# Editing a minibinder against beta-hydroxyacyl-ACP dehydratase

The target was a bacterial beta-hydroxyacyl-ACP dehydratase.

Target sequence: MQLNRDEVKVLLHHREPYLMVDRVDQLTDKHVCGVKLHRGDEPYLAGHFPGAPVVPGAMLQEFCTQSAGVLLTRFYSGVADYDSRQTKGHAIGVLSKIGHAKYYSLVKPTGELFAYVDLLEHVANLFKFRARVEQDGQLKAKLQFSLMNLSDEHLL

Starting binder, the first template: SSEAAEAAQDKLQEQITAVEVIALKELKRQLEKNPDEELMKRFEKMSDLFDDLKNAEKEDADDALSALADYLRENGQEDLIPELEEAVEDYKNQ

A model of the two together, with the target as the first chain:
Amino acid sequence: MQLNRDEVKVLLHHREPYLMVDRVDQLTDKHVCGVKLHRGDEPYLAGHFPGAPVVPGAMLQEFCTQSAGVLLTRFYSGVADYDSRQTKGHAIGVLSKIGHAKYYSLVKPTGELFAYVDLLEHVANLFKFRARVEQDGQLKAKLQFSLMNLSDEHLL
Amino acid sequence: SSEAAEAAQDKLQEQITAVEVIALKELKRQLEKNPDEELMKRFEKMSDLFDDLKNAEKEDADDALSALADYLRENGQEDLIPELEEAVEDYKNQ
Repeated sequence: MQLNRDEVKVLLHHREPYLMVDRVDQLTDKHVCGVKLHRGDEPYLAGHFPGAPVVPGAMLQEFCTQSAGVLLTRFYSGVADYDSRQTKGHAIGVLSKIGHAKYYSLVKPTGELFAYVDLLEHVANLFKFRARVEQDGQLKAKLQFSLMNLSDEHLL
Repeated sequence: SSEAAEAAQDKLQEQITAVEVIALKELKRQLEKNPDEELMKRFEKMSDLFDDLKNAEKEDADDALSALADYLRENGQEDLIPELEEAVEDYKNQ
């Protein structure tokens, strides 16, 4: 299954300038391929670093988290026709743990960035993921992290 | 080489994951029946120890194995340790 940006926004509550998933190239209940098309004018590039922009490593974690969030909302929200405009839902896919992470090389501030995210484990409301981040067919990072699906009653 | 090191770690991760599935099976079954904070903490602790081993560099692998093995003994799962020891020995020799 593939999703365009408008379809991604139905499943994610993130918006500009923070939304990093421009499309989804693959989506199953076990895997998601999120894509960010960097334009070079993203807010986090101006200060990292002035005159020498590179995508910060911390933004790779956020990109993987948002990509995993698409999978969680689509398959694990408990809502058949989930619509981010109709629910509070912002307690779904809450980052609960950053695990092992390796960063291999710098990410260019323009072009397509891919997050290949696998669901490794699902127990109760806890979801464990492994992600590979690639640019130009080259491995940039490997990340492990956990998300939790929390109800609105747990947060507000 | 970097490629050889990644391939060795990928093989380790595959081998350790096979044991992890077995080790966590009963805790997962219990949590599916009755979500319990103590059981979830035990699940997360064991899962973390497995993750530490799967991601260990060769010089750290014995320490990660020892910590996981100690926890498995405490949980009456010491029968899983020999397969982990074999996987770590293979990893160190690659």

Every structure and every effect on binding described here was computed rather than measured.

Step 1. M40W and E44W enlarged two residues on the binder's second helix. M40 had rested against target V123 and L126, and E44 against L126. Given these edits, the model expected diminished binding. W40 added contact with target A124, while W44 left L126 for target K97. Two bulky rings may have fitted this patch poorly, though neither could be blamed alone. The template was kept.

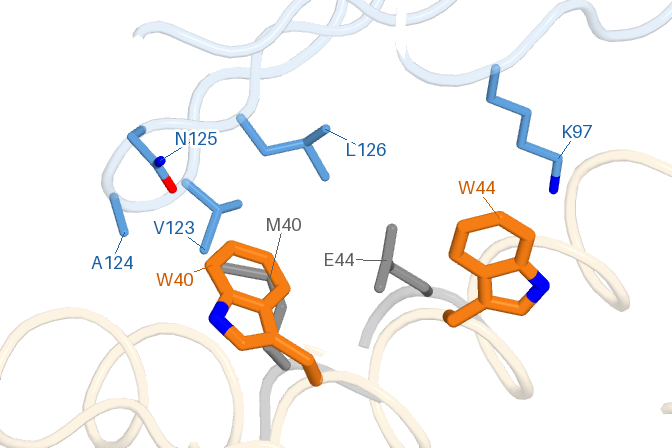
M40W and E44W near target K97, V123, A124 and L126, with old side chains in gray, new ones in orange and target residues in blue. The close-ups each come from a single predicted structure, whose polar contacts are dashed; a bond that most other predictions lack is treated as absent in the text.

Step 2. K54M replaced a second-helix lysine that had no lasting contact with the target. The predicted outcome for target engagement was a large improvement. M54 lay against target H100 and Q144, and the binder shifted, its D10 trading target K142 for K102 and Y104. Methionine probably covered this surface without the cost of burying a charge. This design became the template.

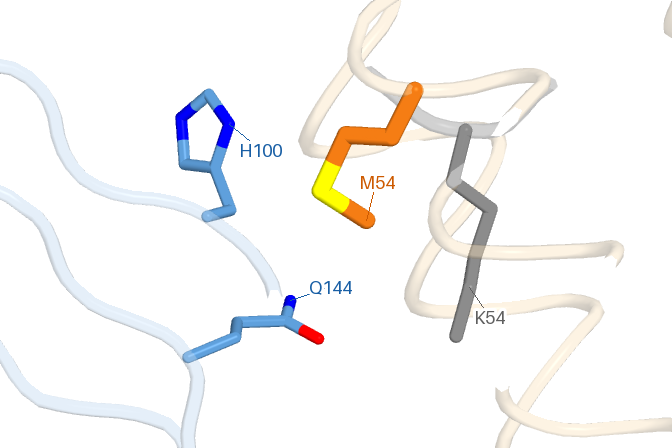
K54M beside target H100 and Q144.

Step 3. E44M removed the charge from the second-helix residue that leaned on target L126. With it in place, the target was predicted to be engaged far worse than by the template. M44 still touched L126, but the binder moved and its D10 lost target K102 and Y104. That rearrangement may have outweighed any benefit of pairing two hydrophobic side chains. The edit was dropped.

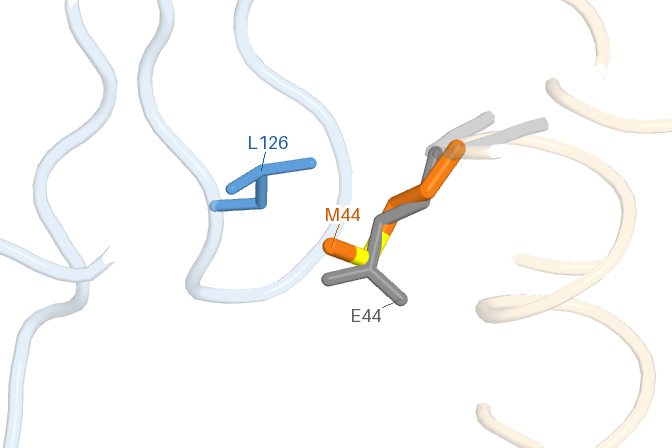
E44M next to target L126.

Step 4. F43W and K58E came together. F43, on the second helix, had sat against target E121, H122, V123 and L126, while K58, on the third, had no regular partner on the target. Given this pair, the model expected improved binding. W43 kept the same neighbours, binder M40 gained target V123 and A124, and binder D10 returned to target K142. E58 formed no lasting contact. The larger ring plausibly covered the patch more fully, although the charge reversal could have acted at a distance. Both edits entered the template.

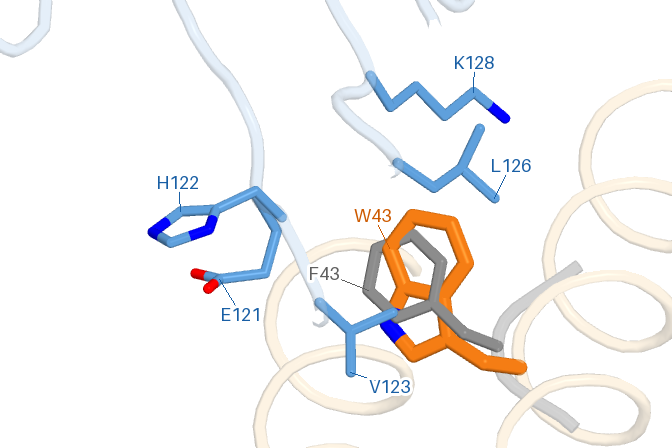
F43W among target E121, H122, V123, L126 and K128.

Step 5. D51N and M54N altered the second helix, where D51 had formed salt bridges with target K97 and K128 and touched G99, and M54 had covered target H100. The computed outcome for engagement was a large loss. N51 stayed on G99 and hydrogen-bonded to K128, but the salt bridges were gone, and N54 only grazed target Q144. Lost charge pairing, lost packing or both were likely responsible. Neither edit was kept.

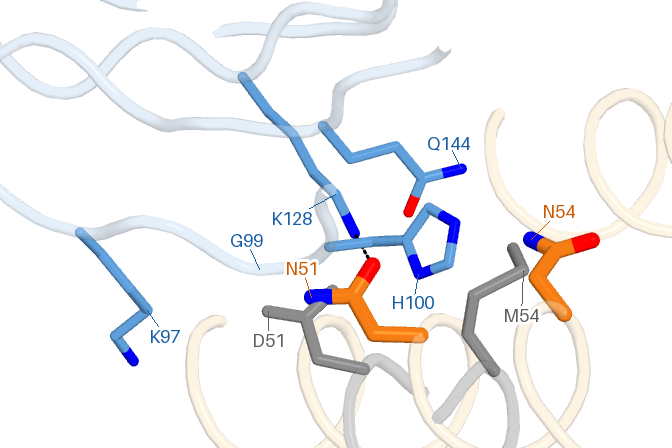
D51N and M54N with target K97, G99, H100, K128 and Q144.

Step 6. E20R reversed the charge of a first-helix residue that had lain along target K128 in a salt bridge. With arginine in place, modelled engagement fell far below the template's. R20 paired with target E121 but brought a positive charge close to K128. The binder shifted, its E14 losing target R130 and its T17 losing target L120 and Q144. Repulsion in place of attraction probably unsettled the helix, and the template stood.

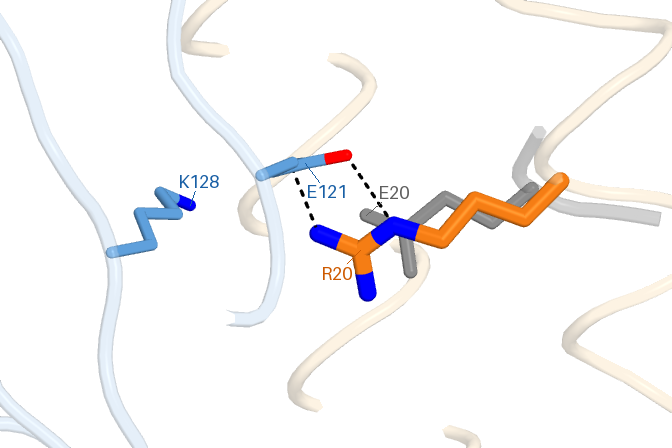
E20R near target E121 and K128, with the old binder laid onto the new pose.

Step 7. K25T changed a first-helix residue that only brushed target E121, and D48E lengthened a second-helix acid paired with target K97. Given these edits, the model expected greatly diminished binding. T25 had no lasting contact, and E48 preserved the salt bridge. Elsewhere, binder Q9, E14 and T17 lost contacts with target K102, R130 and L120, respectively. The edited sites themselves offered little explanation for so large a loss. Both edits were discarded.

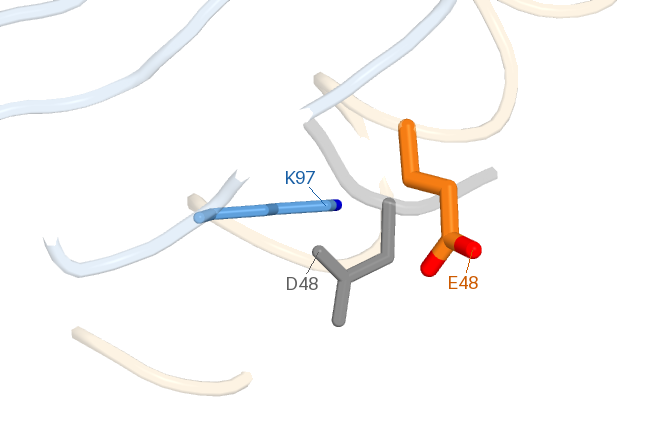
D48E beside target K97.

Step 8. E44Q and N55A both fell on the second helix. E44 had touched target L126, while N55 had hydrogen-bonded to target H100 and the backbone of G99. The predicted outcome for engagement was a loss. Q44 remained on L126, but A55 scarcely reached H100. Alanine's side chain cannot form hydrogen bonds, which made it the likelier cause, though it was not tested alone. The template did not change.

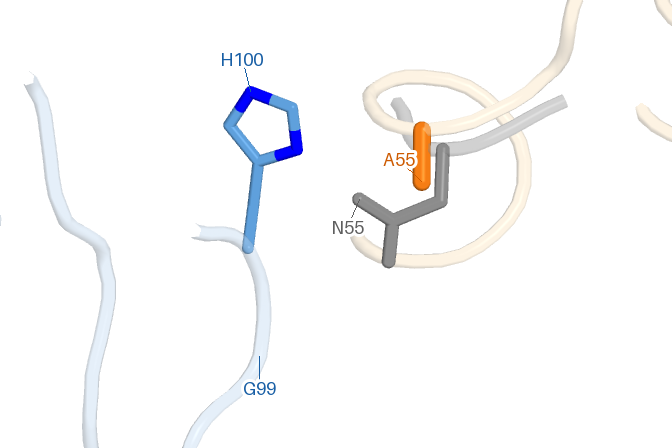
N55A near target G99 and H100.

Step 9. L24K and E44H replaced a first-helix residue resting on target E121 and a second-helix residue resting on target L126. With both in place, the target was predicted to be engaged far worse than by the template. K24 formed a salt bridge with E121, while H44 hardly met L126. The binder shifted, bringing its own E20 near the negative charge of target E121. The new charge pair apparently could not offset these disturbances, and the edits were set aside.

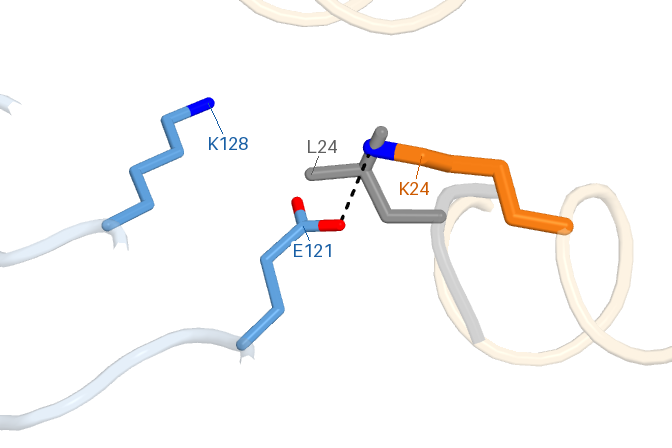
L24K with target E121 and K128.

Step 10. Q13L replaced a first-helix glutamine that had hydrogen-bonded to target H100. Given this edit, the model expected essentially unaltered binding. L13 settled against H100, so nonpolar contact with the ring may have roughly repaid the lost hydrogen bond. With no clear gain, the template retained Q13.

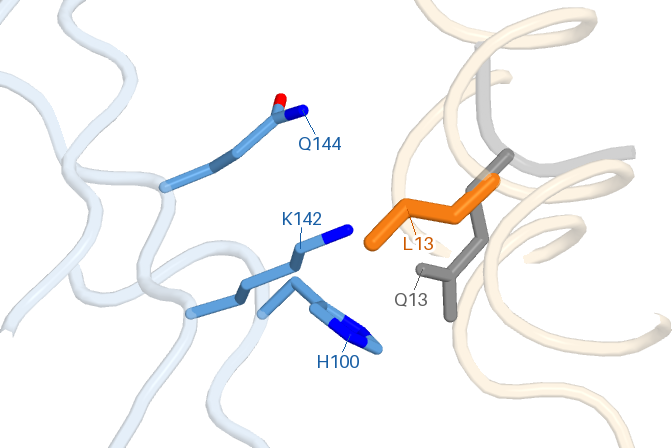
Q13L near target H100, K142 and Q144.

Step 11. M40V and E44Q changed the second helix, where M40 had spanned target V123, A124 and L126, and E44 had touched L126. The computed outcome for engagement was an improvement. V40 and Q44 each contacted only L126. Farther away, binder E6 gained packing against target K102, and binder D10 left target K142 for K102 and Y104. A compact valine may have let the helices seat better, but its contribution could not be separated from the glutamine's. Both edits joined the template.

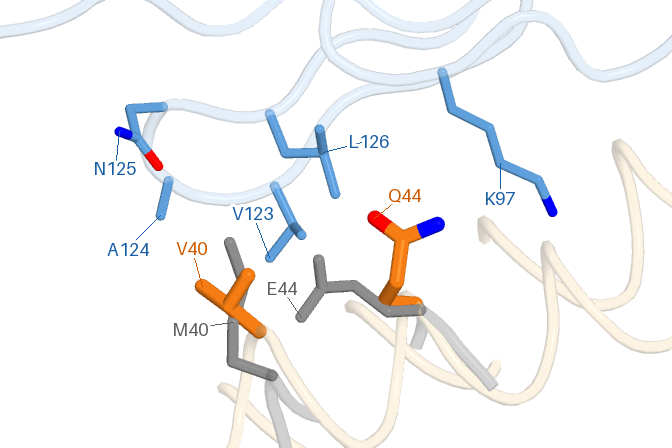
M40V and E44Q with target K97, V123, A124 and L126.

Step 12. E6M and D10M replaced two first-helix acids, each of which had formed a salt bridge with target K102 and lain against Y104. With the methionines in place, predicted engagement was far worse than the template's. The model could not place this binder reliably, so no new contacts could be assigned. The acids had probably helped anchor this end of the helix, and they stayed in the template.

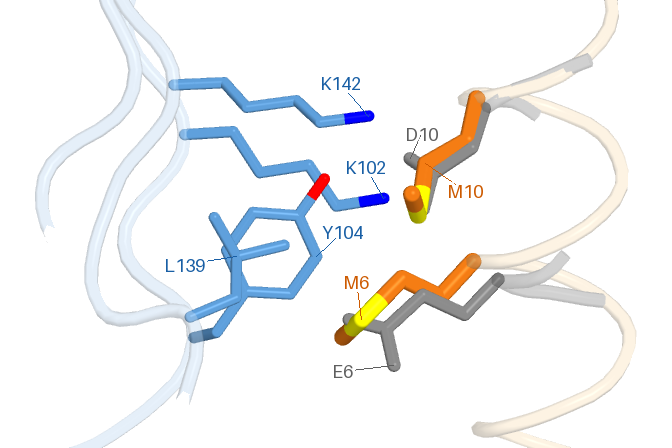
E6M and D10M near target K102, Y104, L139 and K142, with the variant laid onto the template's pose.

Step 13. D51S and M54Q returned to the second-helix aspartate that bridged target K97 and K128 and the methionine that covered target H100. Given these edits, the model expected weaker binding. S51 only skimmed K128, and Q54 made faint contact with target H100 and Q144. As in step 5, charge pairing and packing disappeared together, suggesting that at least one mattered without showing which. The template was retained.

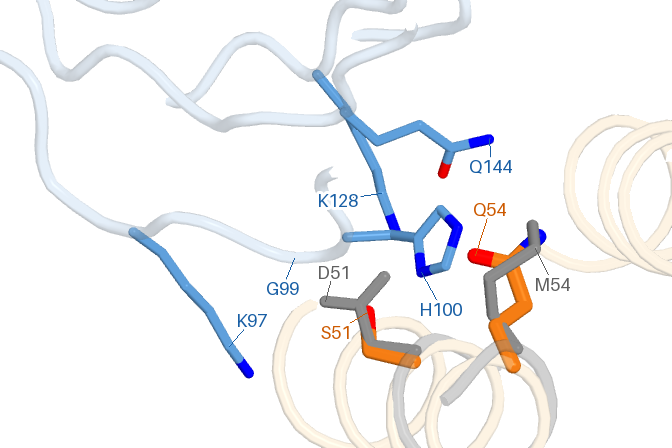
D51S and M54Q among target K97, G99, H100, K128 and Q144.

Step 14. T17Y enlarged a first-helix residue that had touched target L120 and hydrogen-bonded to Q144, while W43T shrank the second-helix residue covering target E121, H122, V123 and L126. The predicted outcome for engagement was a large loss. Y17 kept its predecessor's contacts and added target R130, but T43 reached only V123. Removing the broad tryptophan ring seemed the likelier cause, although tyrosine's bulk could also have interfered. Neither edit was carried forward.

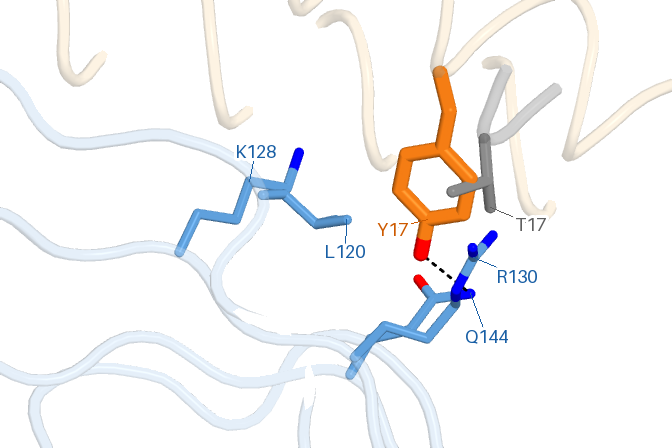
T17Y with target L120, K128, R130 and Q144.

Step 15. E6L replaced the first-helix acid that paired with target K102 and leaned on Y104, and N55S shortened the second-helix residue hydrogen-bonded to target G99 and H100. With these in place, the modelled binder engaged the target less well than the template did. L6 merely brushed Y104, and S55 hardly reached G99 or H100. Leucine lacked the charge and serine probably lacked the reach to preserve the old interactions. Both were dropped.

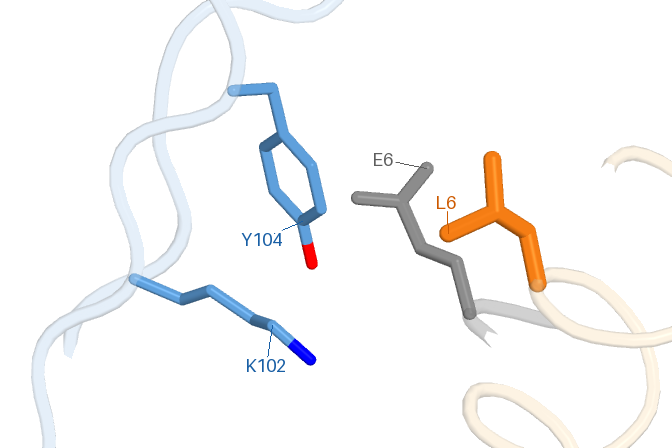
E6L beside target K102 and Y104.

Step 16. E6Q and E20K changed first-helix acids that had formed salt bridges with target K102 and K128, respectively. Given this pair, the model expected much weaker binding. No dependable bound arrangement emerged, leaving the new contacts unknown. By analogy with step 6, a positive charge facing K128 was a plausible cause, perhaps compounded by neutralizing binder position 6. The template stayed as it was.

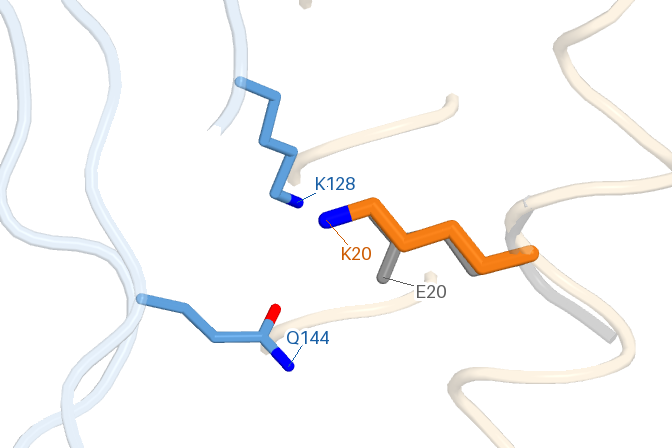
E20K near target K128 and Q144, with the variant laid onto the template's pose.

Step 17. Q9E and E20L altered the first helix, where Q9 had hydrogen-bonded to target K102 and E20 had paired with target K128. The computed outcome for engagement was a loss. E9 gained a salt bridge with K102, while L20 lay against K128 without balancing its charge, and binder S47 lost a backbone hydrogen bond to that lysine. Another acid near K102, already served by binder E6 and D10, may have been worth less than the one removed. The edits were not kept.

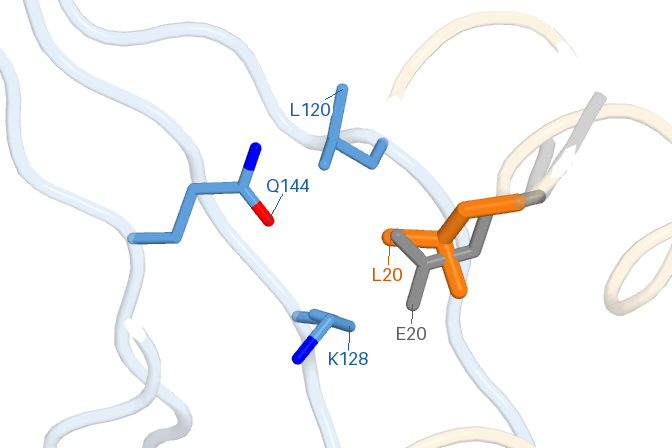
E20L with target L120, K128 and Q144.

The best design was the template from step 11, carrying M40V, F43W, E44Q, K54M and K58E. It was predicted to bind far better than the starting binder, and its interface was modelled with confidence.

Final binder: SSEAAEAAQDKLQEQITAVEVIALKELKRQLEKNPDEELVKRWQKMSDLFDDLMNAEEEDADDALSALADYLRENGQEDLIPELEEAVEDYKNQ

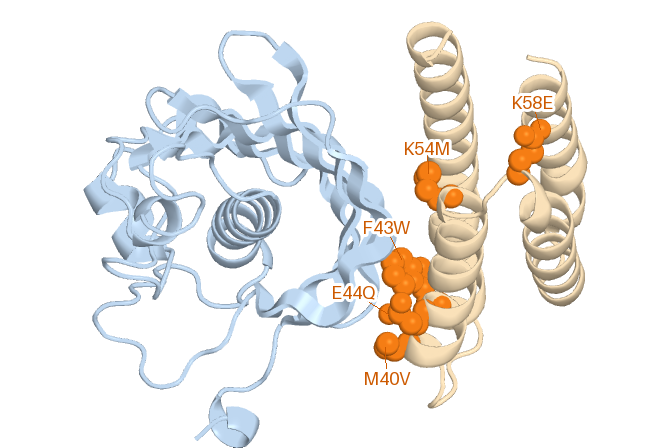
The final complex, with the target in pale blue, the binder in pale orange and side chains that differ from the start as orange spheres.

Against this target, the predictions favored acidic side chains facing the lysines on its strands: binder E6 and D10 at target K102, binder E20 and D51 at target K128, and binder D48 and D51 at target K97. They also favored broad packing, with methionine at binder position 54 over target H100, the only gain traced to a single edit, and a large aromatic ring at binder position 43 over target E121 to V123 and L126. Beside that ring, compact V40 and polar Q44 were favored as a pair. Binder Q9, T17, S47 and N55 supplied hydrogen bonds, while position 13 accepted either glutamine or leucine.

The predictions argued most directly against a positive charge at binder position 20 and methionine at 44. Paired edits also counted against removing the lysine-facing acids, shrinking positions 43 or 55, placing an amide at 54, or putting tryptophans at both 40 and 44. A new salt bridge was not enough to improve predicted binding when it came at the expense of established contacts.